# Nanobody substitutions against a Sphingomonas CopC domain-containing protein

Target, a CopC domain-containing protein from Sphingomonas: MRRLILSSAAAMLIAAPAFAHPDLVSSTPAADATVAPTNRVEITFSDKLTAQSVGATLEMVDMPGMRMAAPMKMKAATSVSTDGMTLIATTSKPLPKGTYKLTYHVASADTHGVDGDLAFTVQ

Starting nanobody (VHH): DVQLVESGGGVVQPGGSLRLSCVASGYPVSRMLVGWYRQAPGKEREKVAHINPDGKTGYADSAKGRFTISRDESKNTVYLQMNSLRPEDTAAYYCRAFDFEEITFYWGQGTLVTVSS

The site was a methionine-rich, largely loop-borne surface running from target Met60 to Lys75, together with Thr91 to Pro96. The binder's CDR3 covered Met60, Met63, Met74 and Pro96 and reached Lys93. Its CDR1, CDR2 and framework met Met66, while CDR2 also touched Ala69 and Met72.

All structures and binding outcomes here came from computation, not experiment. Numbering is sequential along each chain and follows no antibody scheme. Each mutant was built on and compared with the baseline, the best design up to that point.

Mutant 1. Isoleucine in place of Phe98 in CDR3 was predicted to diminish binding. The phenylalanine had rested against target Met60, Met63 and Pro96, and the mutant could not be placed reliably. Aromatic faces pair well with methionine sulfur and proline rings, which a shorter, branched side chain may not have reproduced.

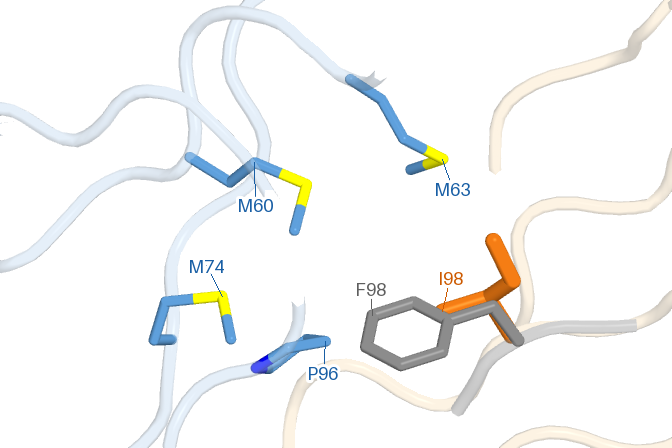
Isoleucine (orange) in place of Phe98 (gray), with target Met60, Met63, Met74 and Pro96 (blue). Here and below, any dashes link polar atoms that lie close in one sampled model; the text counts only contacts that most of the models share.

Mutant 2. With glutamine in place of both Leu33 in CDR1 and Phe98, computed binding went down. The leucine had contacted target Met66, so both substitutions put polar amides where hydrophobic groups had met methionines. That mismatch was a plausible cause, but the pose was uncertain and neither substitution was isolated.

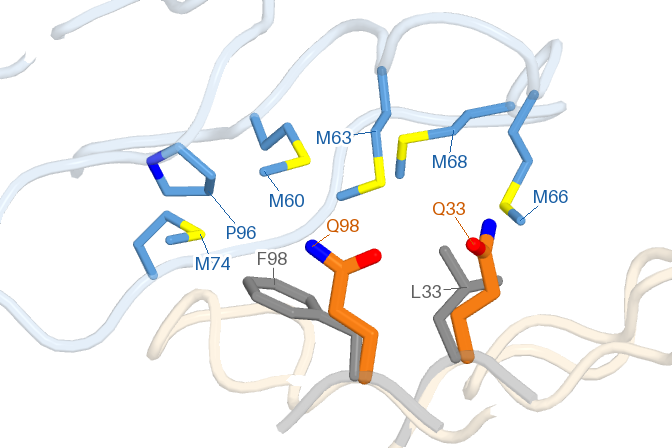
Glutamine in place of Leu33 and Phe98, overlaid on the baseline pose near target Met60, Met63, Met66 and Pro96.

Mutant 3. Isoleucine in place of Val34 in CDR1, with phenylalanine in place of Ile103 in CDR3, lowered predicted affinity. Val34 had no steady target contact, whereas Ile103 sat among target Met74, Thr91, Lys93 and Pro96. A ring may have fitted poorly there, although no dependable pose showed this.

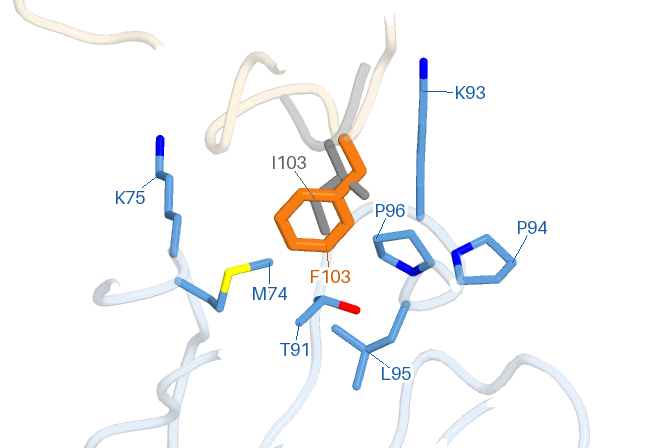
Phenylalanine in place of Ile103, with target Met74, Thr91, Lys93 and Pro96.

Mutant 4. Alanine in place of Leu33 and tyrosine in place of Phe105 in CDR3 left computed binding about the same. Leu33 had touched target Met66, and Phe105 had lain against target Met63 and Pro96. Tyrosine preserved the ring, but with the pose unresolved, tolerance could not be told from offsetting effects. The baseline was kept.

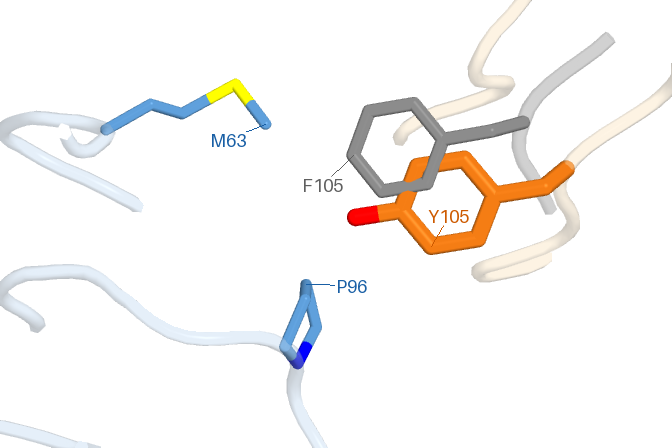
Tyrosine in place of Phe105, with target Met63 and Pro96.

Mutant 5. Predicted affinity was lower with tyrosine alone in place of Ile103, and no trustworthy pose emerged. As with phenylalanine, the space between target Met74, Thr91, Lys93 and Pro96 appeared to suit a compact aliphatic group better than a long, rigid ring.

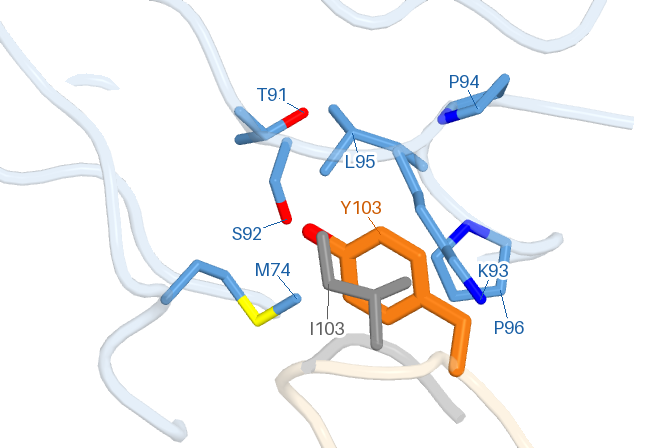
Tyrosine in place of Ile103, with target Met74, Thr91, Lys93 and Pro96.

Mutant 6. Serine in place of Asn52 in CDR2, with aspartate in place of Thr104 in CDR3, was predicted to boost binding. The asparagine had only grazed target Ala69 and Ala70, whereas the smaller serine settled against target Met72. At binder position 104, a hydrogen bond to target Lys93 became a salt bridge, pairing opposite charges. Either could have helped, and both were carried into the new baseline.

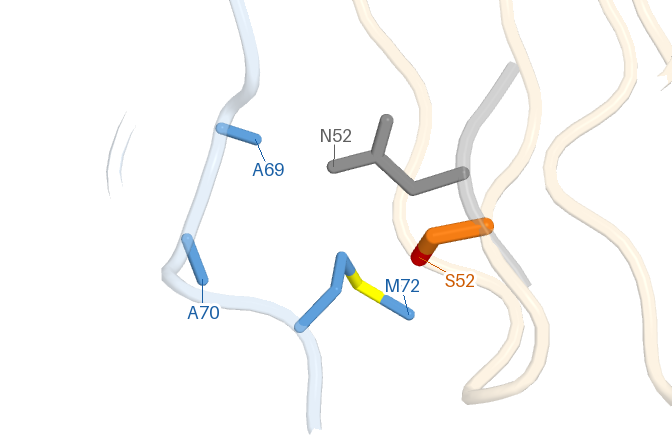
Serine in place of Asn52, with target Ala69, Ala70 and Met72.

Mutant 7. Computed binding went down with serine in place of Arg96 in CDR3 and threonine in place of Ile103. The arginine had scarcely reached target Met63. Threonine kept isoleucine's branching but offered less nonpolar surface to target Met74 and Pro96. That may have mattered, though the placement was doubtful and the two effects were inseparable.

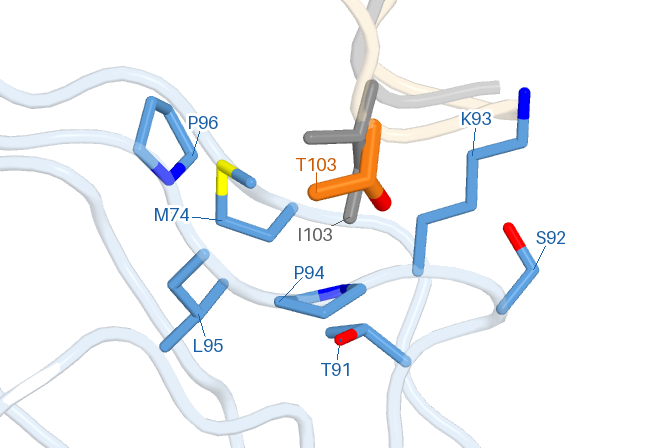
Threonine in place of Ile103, with target Met74, Thr91, Lys93 and Pro96.

Mutant 8. Methionine in place of Phe98 reduced predicted affinity. In this baseline the ring contacted target Met60, Met63, Met74 and Pro96, while the methionine's contacts could not be established. Since methionine is also large and hydrophobic, the flat, rigid shape of phenylalanine seemed to matter.

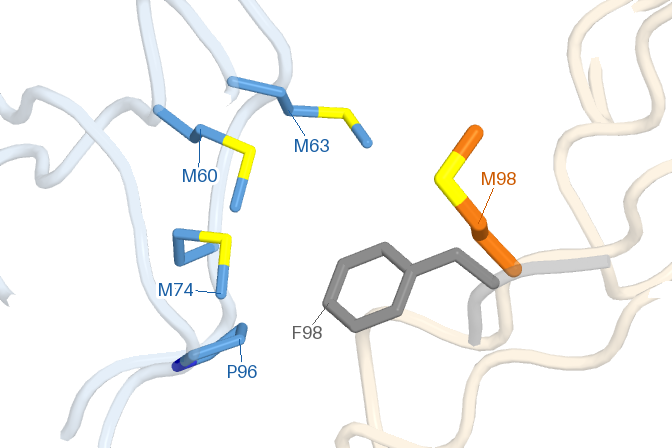
Methionine in place of Phe98, with target Met60, Met63, Met74 and Pro96.

Mutant 9. Isoleucine in place of Pro53 in CDR2 and arginine in place of Glu102 in CDR3 were together predicted to diminish binding. Pro53 had leaned on target Met72, and Glu102 had made a backbone hydrogen bond with target Lys93. Lost loop rigidity or a positive charge near that lysine could have been responsible; the uncertain model did not distinguish them.

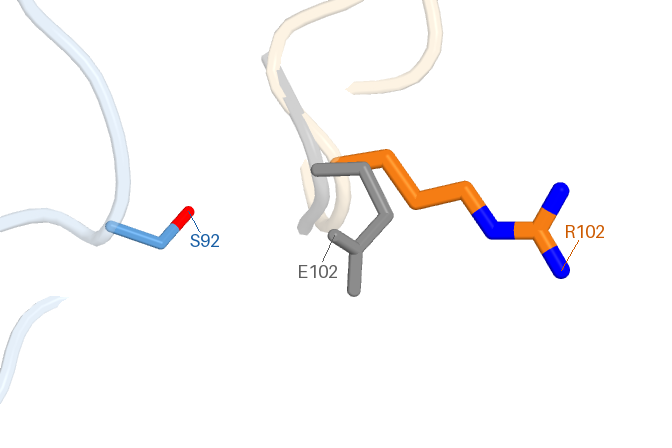
Arginine in place of Glu102, with target Ser92.

Mutant 10. Tryptophan in place of Pro53, by itself, brought computed binding down and left the pose in doubt. Although tryptophan offered far more surface to target Met72, it was, like isoleucine, bulkier than proline and unable to restrain the backbone. The CDR2 turn may have needed proline's compact ring.

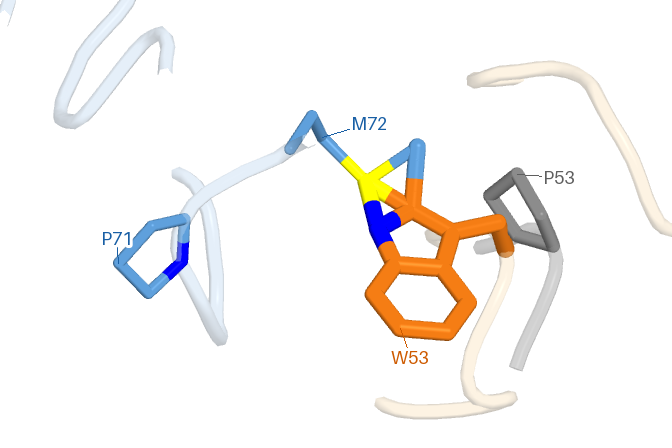
Tryptophan in place of Pro53, with target Pro71 and Met72.

Mutant 11. Predicted affinity was much lower with aspartate in place of Phe100 in CDR3 and tryptophan in place of Phe105. Phe100 had covered target Met72 and Met74, and Phe105 had covered target Met63 and Pro96. Burying a carboxylate against methionines would be costly, and the larger indole might have crowded its neighbors. No reliable pose supported either explanation.

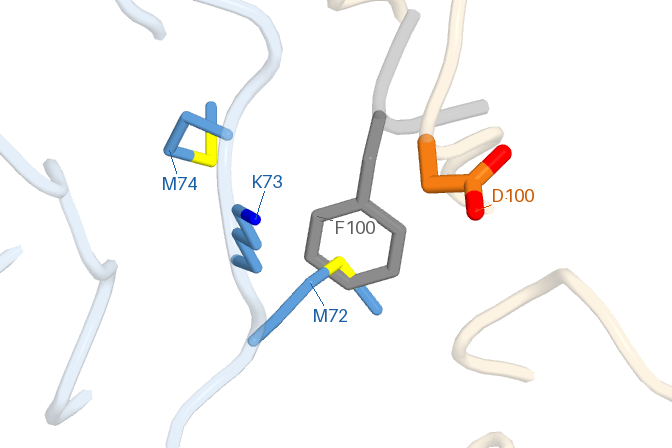
Aspartate in place of Phe100, with target Met72, Lys73 and Met74.

Mutant 12. Isoleucine in place of Phe98, now on the baseline carrying Ser52 and Asp104, again lowered computed binding. The complex was once more poorly defined. Those substitutions elsewhere had evidently not relieved the need for a ring against target Met60, Met63, Met74 and Pro96.

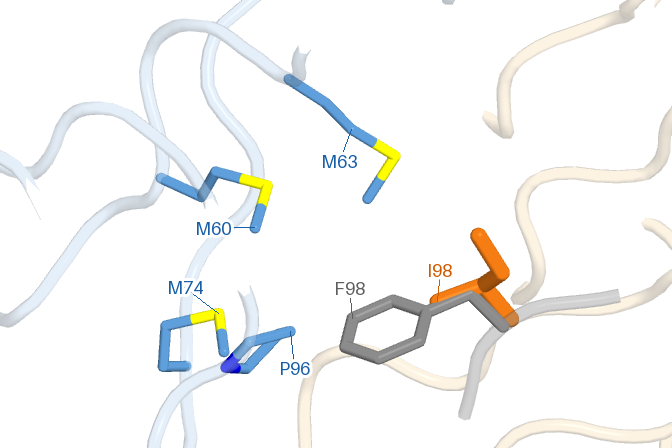
Isoleucine in place of Phe98, with target Met60, Met63, Met74 and Pro96.

Mutant 13. Phenylalanine in place of Arg96, with tyrosine in place of Phe100, was predicted to diminish binding. The first put a ring where the binder had only brushed target Met63, and the second added a hydroxyl near target Met72 and Met74, which offered it little hydrogen bonding. Without a secure pose, the cause remained open.

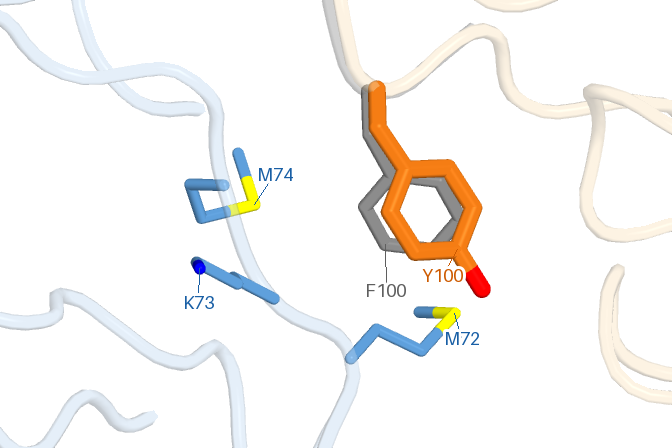
Tyrosine in place of Phe100, with target Met72, Lys73 and Met74.

Mutant 14. With isoleucine in place of Arg96 and phenylalanine in place of Ile103, computed binding fell sharply. The new contacts were undetermined. A poor fit between target Met74 and Pro96 would agree with the earlier aromatic substitutions at binder position 103, while the arginine's marginal contact with target Met63 did little to explain the size of the drop.

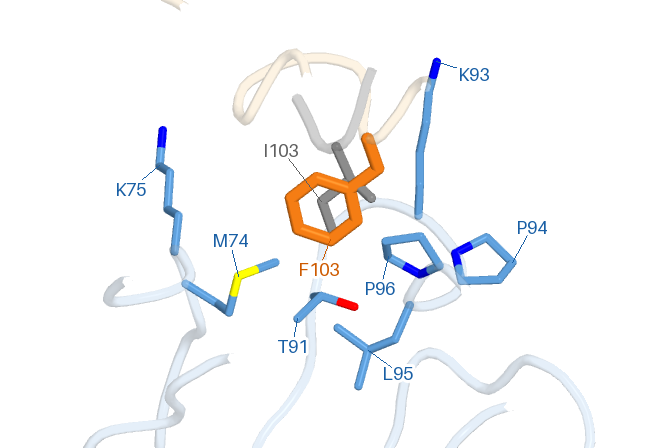
Phenylalanine in place of Ile103, with target Met74, Thr91, Lys93 and Pro96.

Mutant 15. Tyrosine in place of Lys56 in CDR2 made predicted affinity much higher. The lysine had made only glancing contact with target Ala70, but the tyrosine lay along target Arg67, Met68 and Ala69. Its ring probably gave this loop a broad surface to rest on while removing a positive charge near the arginine. Elsewhere, binder Ser52 gained contact with target Met68, binder Phe100 reached target Met60, and binder Asp54 hydrogen-bonded to the target backbone at Ala70. This mutant became the baseline.

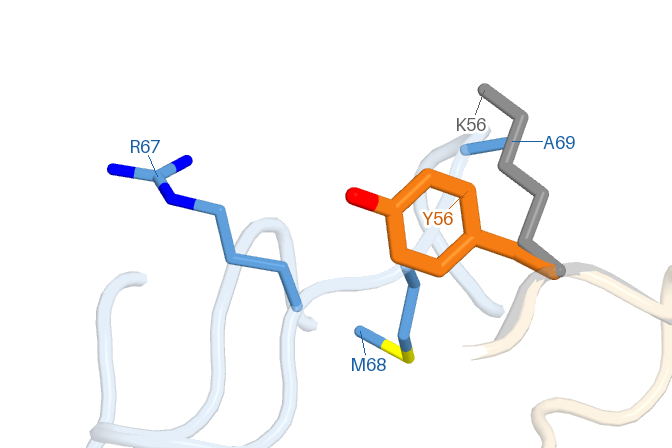
Tyrosine in place of Lys56, with the earlier binder overlaid on the new pose beside target Arg67, Met68 and Ala69.

Mutant 16. Tryptophan in place of Ser52 and methionine in place of Phe100 were predicted to diminish binding greatly. The serine had sat close to target Met68, probably leaving little room for an indole. The phenylalanine had spanned target Met60, Met68, Met72 and Met74, which a flexible chain might have covered less well. The pose was unreliable, and either could have caused the loss.

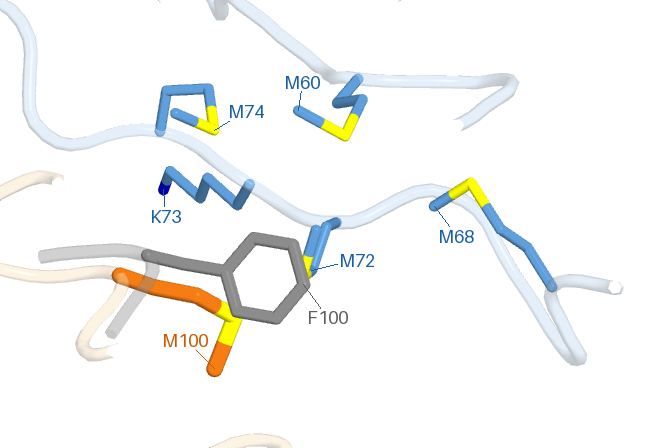
Methionine in place of Phe100, with target Met60, Met68, Met72 and Met74.

Mutant 17. Phenylalanine alone in place of Ile103 sent computed binding far down. Isoleucine had nestled against target Met74, Thr91 and Lys93, and the mutant found no convincing placement. With no accompanying substitution, this showed that the ring itself was disfavored on this baseline, probably because of its size and shape.

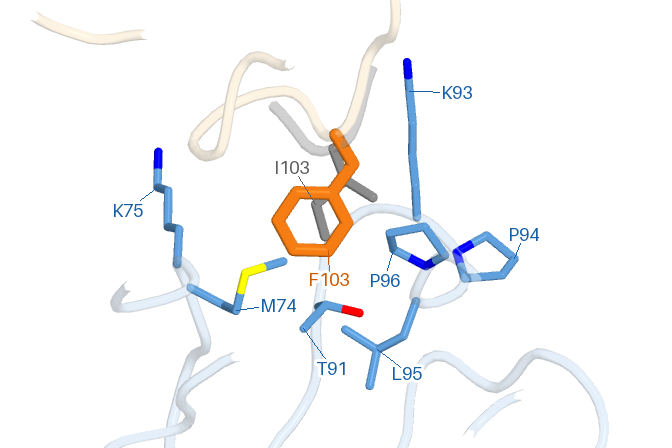
Phenylalanine in place of Ile103, with target Met74, Thr91, Lys93 and Pro96.

Mutant 18. Serine in place of Asp54 in CDR2, with asparagine in place of Glu101 in CDR3, raised predicted affinity. The glutamate had only skimmed target Lys75 and Ser92, whereas the asparagine rested against Lys75. The serine gave up the aspartate's hydrogen bond to target Ala70 and its contact with Met72, only lightly touching Met68 and Ala70. Binder Asp104 lost some packing on target Lys93 but kept its salt bridge. The contacts did not fully explain the gain, though shedding negative charge may have eased burial. Both substitutions were kept.

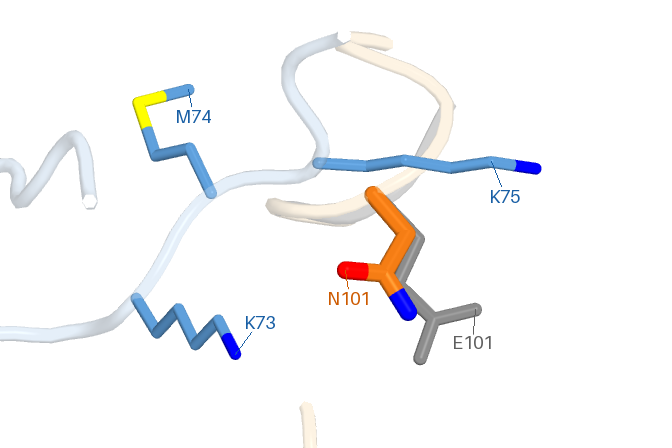
Asparagine in place of Glu101, with target Lys73, Met74 and Lys75.

Mutant 18 was the best design overall, carrying Ser52, Ser54, Tyr56, Asn101 and Asp104. Its predicted affinity was far higher than that of the starting nanobody, and its interface was modelled with confidence.

Final sequence: DVQLVESGGGVVQPGGSLRLSCVASGYPVSRMLVGWYRQAPGKEREKVAHISPSGYTGYADSAKGRFTISRDESKNTVYLQMNSLRPEDTAAYYCRAFDFNEIDFYWGQGTLVTVSS

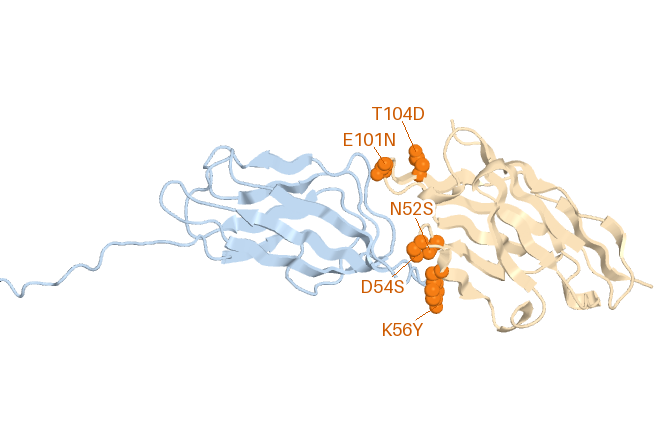
The final complex, with the target pale blue, the binder pale orange and the substituted side chains as orange spheres.

The predictions favored a binder that covered the target's methionines with well-fitted nonpolar side chains. In CDR3, this meant phenylalanine at 98 against target Met60, Met63, Met74 and Pro96, and compact isoleucine at 103 beside target Met74, Thr91, Lys93 and Pro96. Phenylalanines at 100 and 105 completed this cover, although they were only altered alongside other positions. In CDR2, tyrosine at 56 along target Arg67 to Ala69 was the clearest single gain, and proline at 53 remained preferred against target Met72. Binder Leu33 and His50 contacted target Met66, while binder Lys47, His50 and Ser52 hydrogen-bonded to that loop's backbone.

Around this core, the predictions favored small or polar residues, each pair gaining only jointly: serine at 52 with aspartate at 104 facing target Lys93, and serine at 54 with asparagine at 101. They argued against aromatic rings at 103, loss of the ring at 98 and bulk at 53. Less certainly, they also disfavored bulk at 52, threonine at 103 and charge at 100.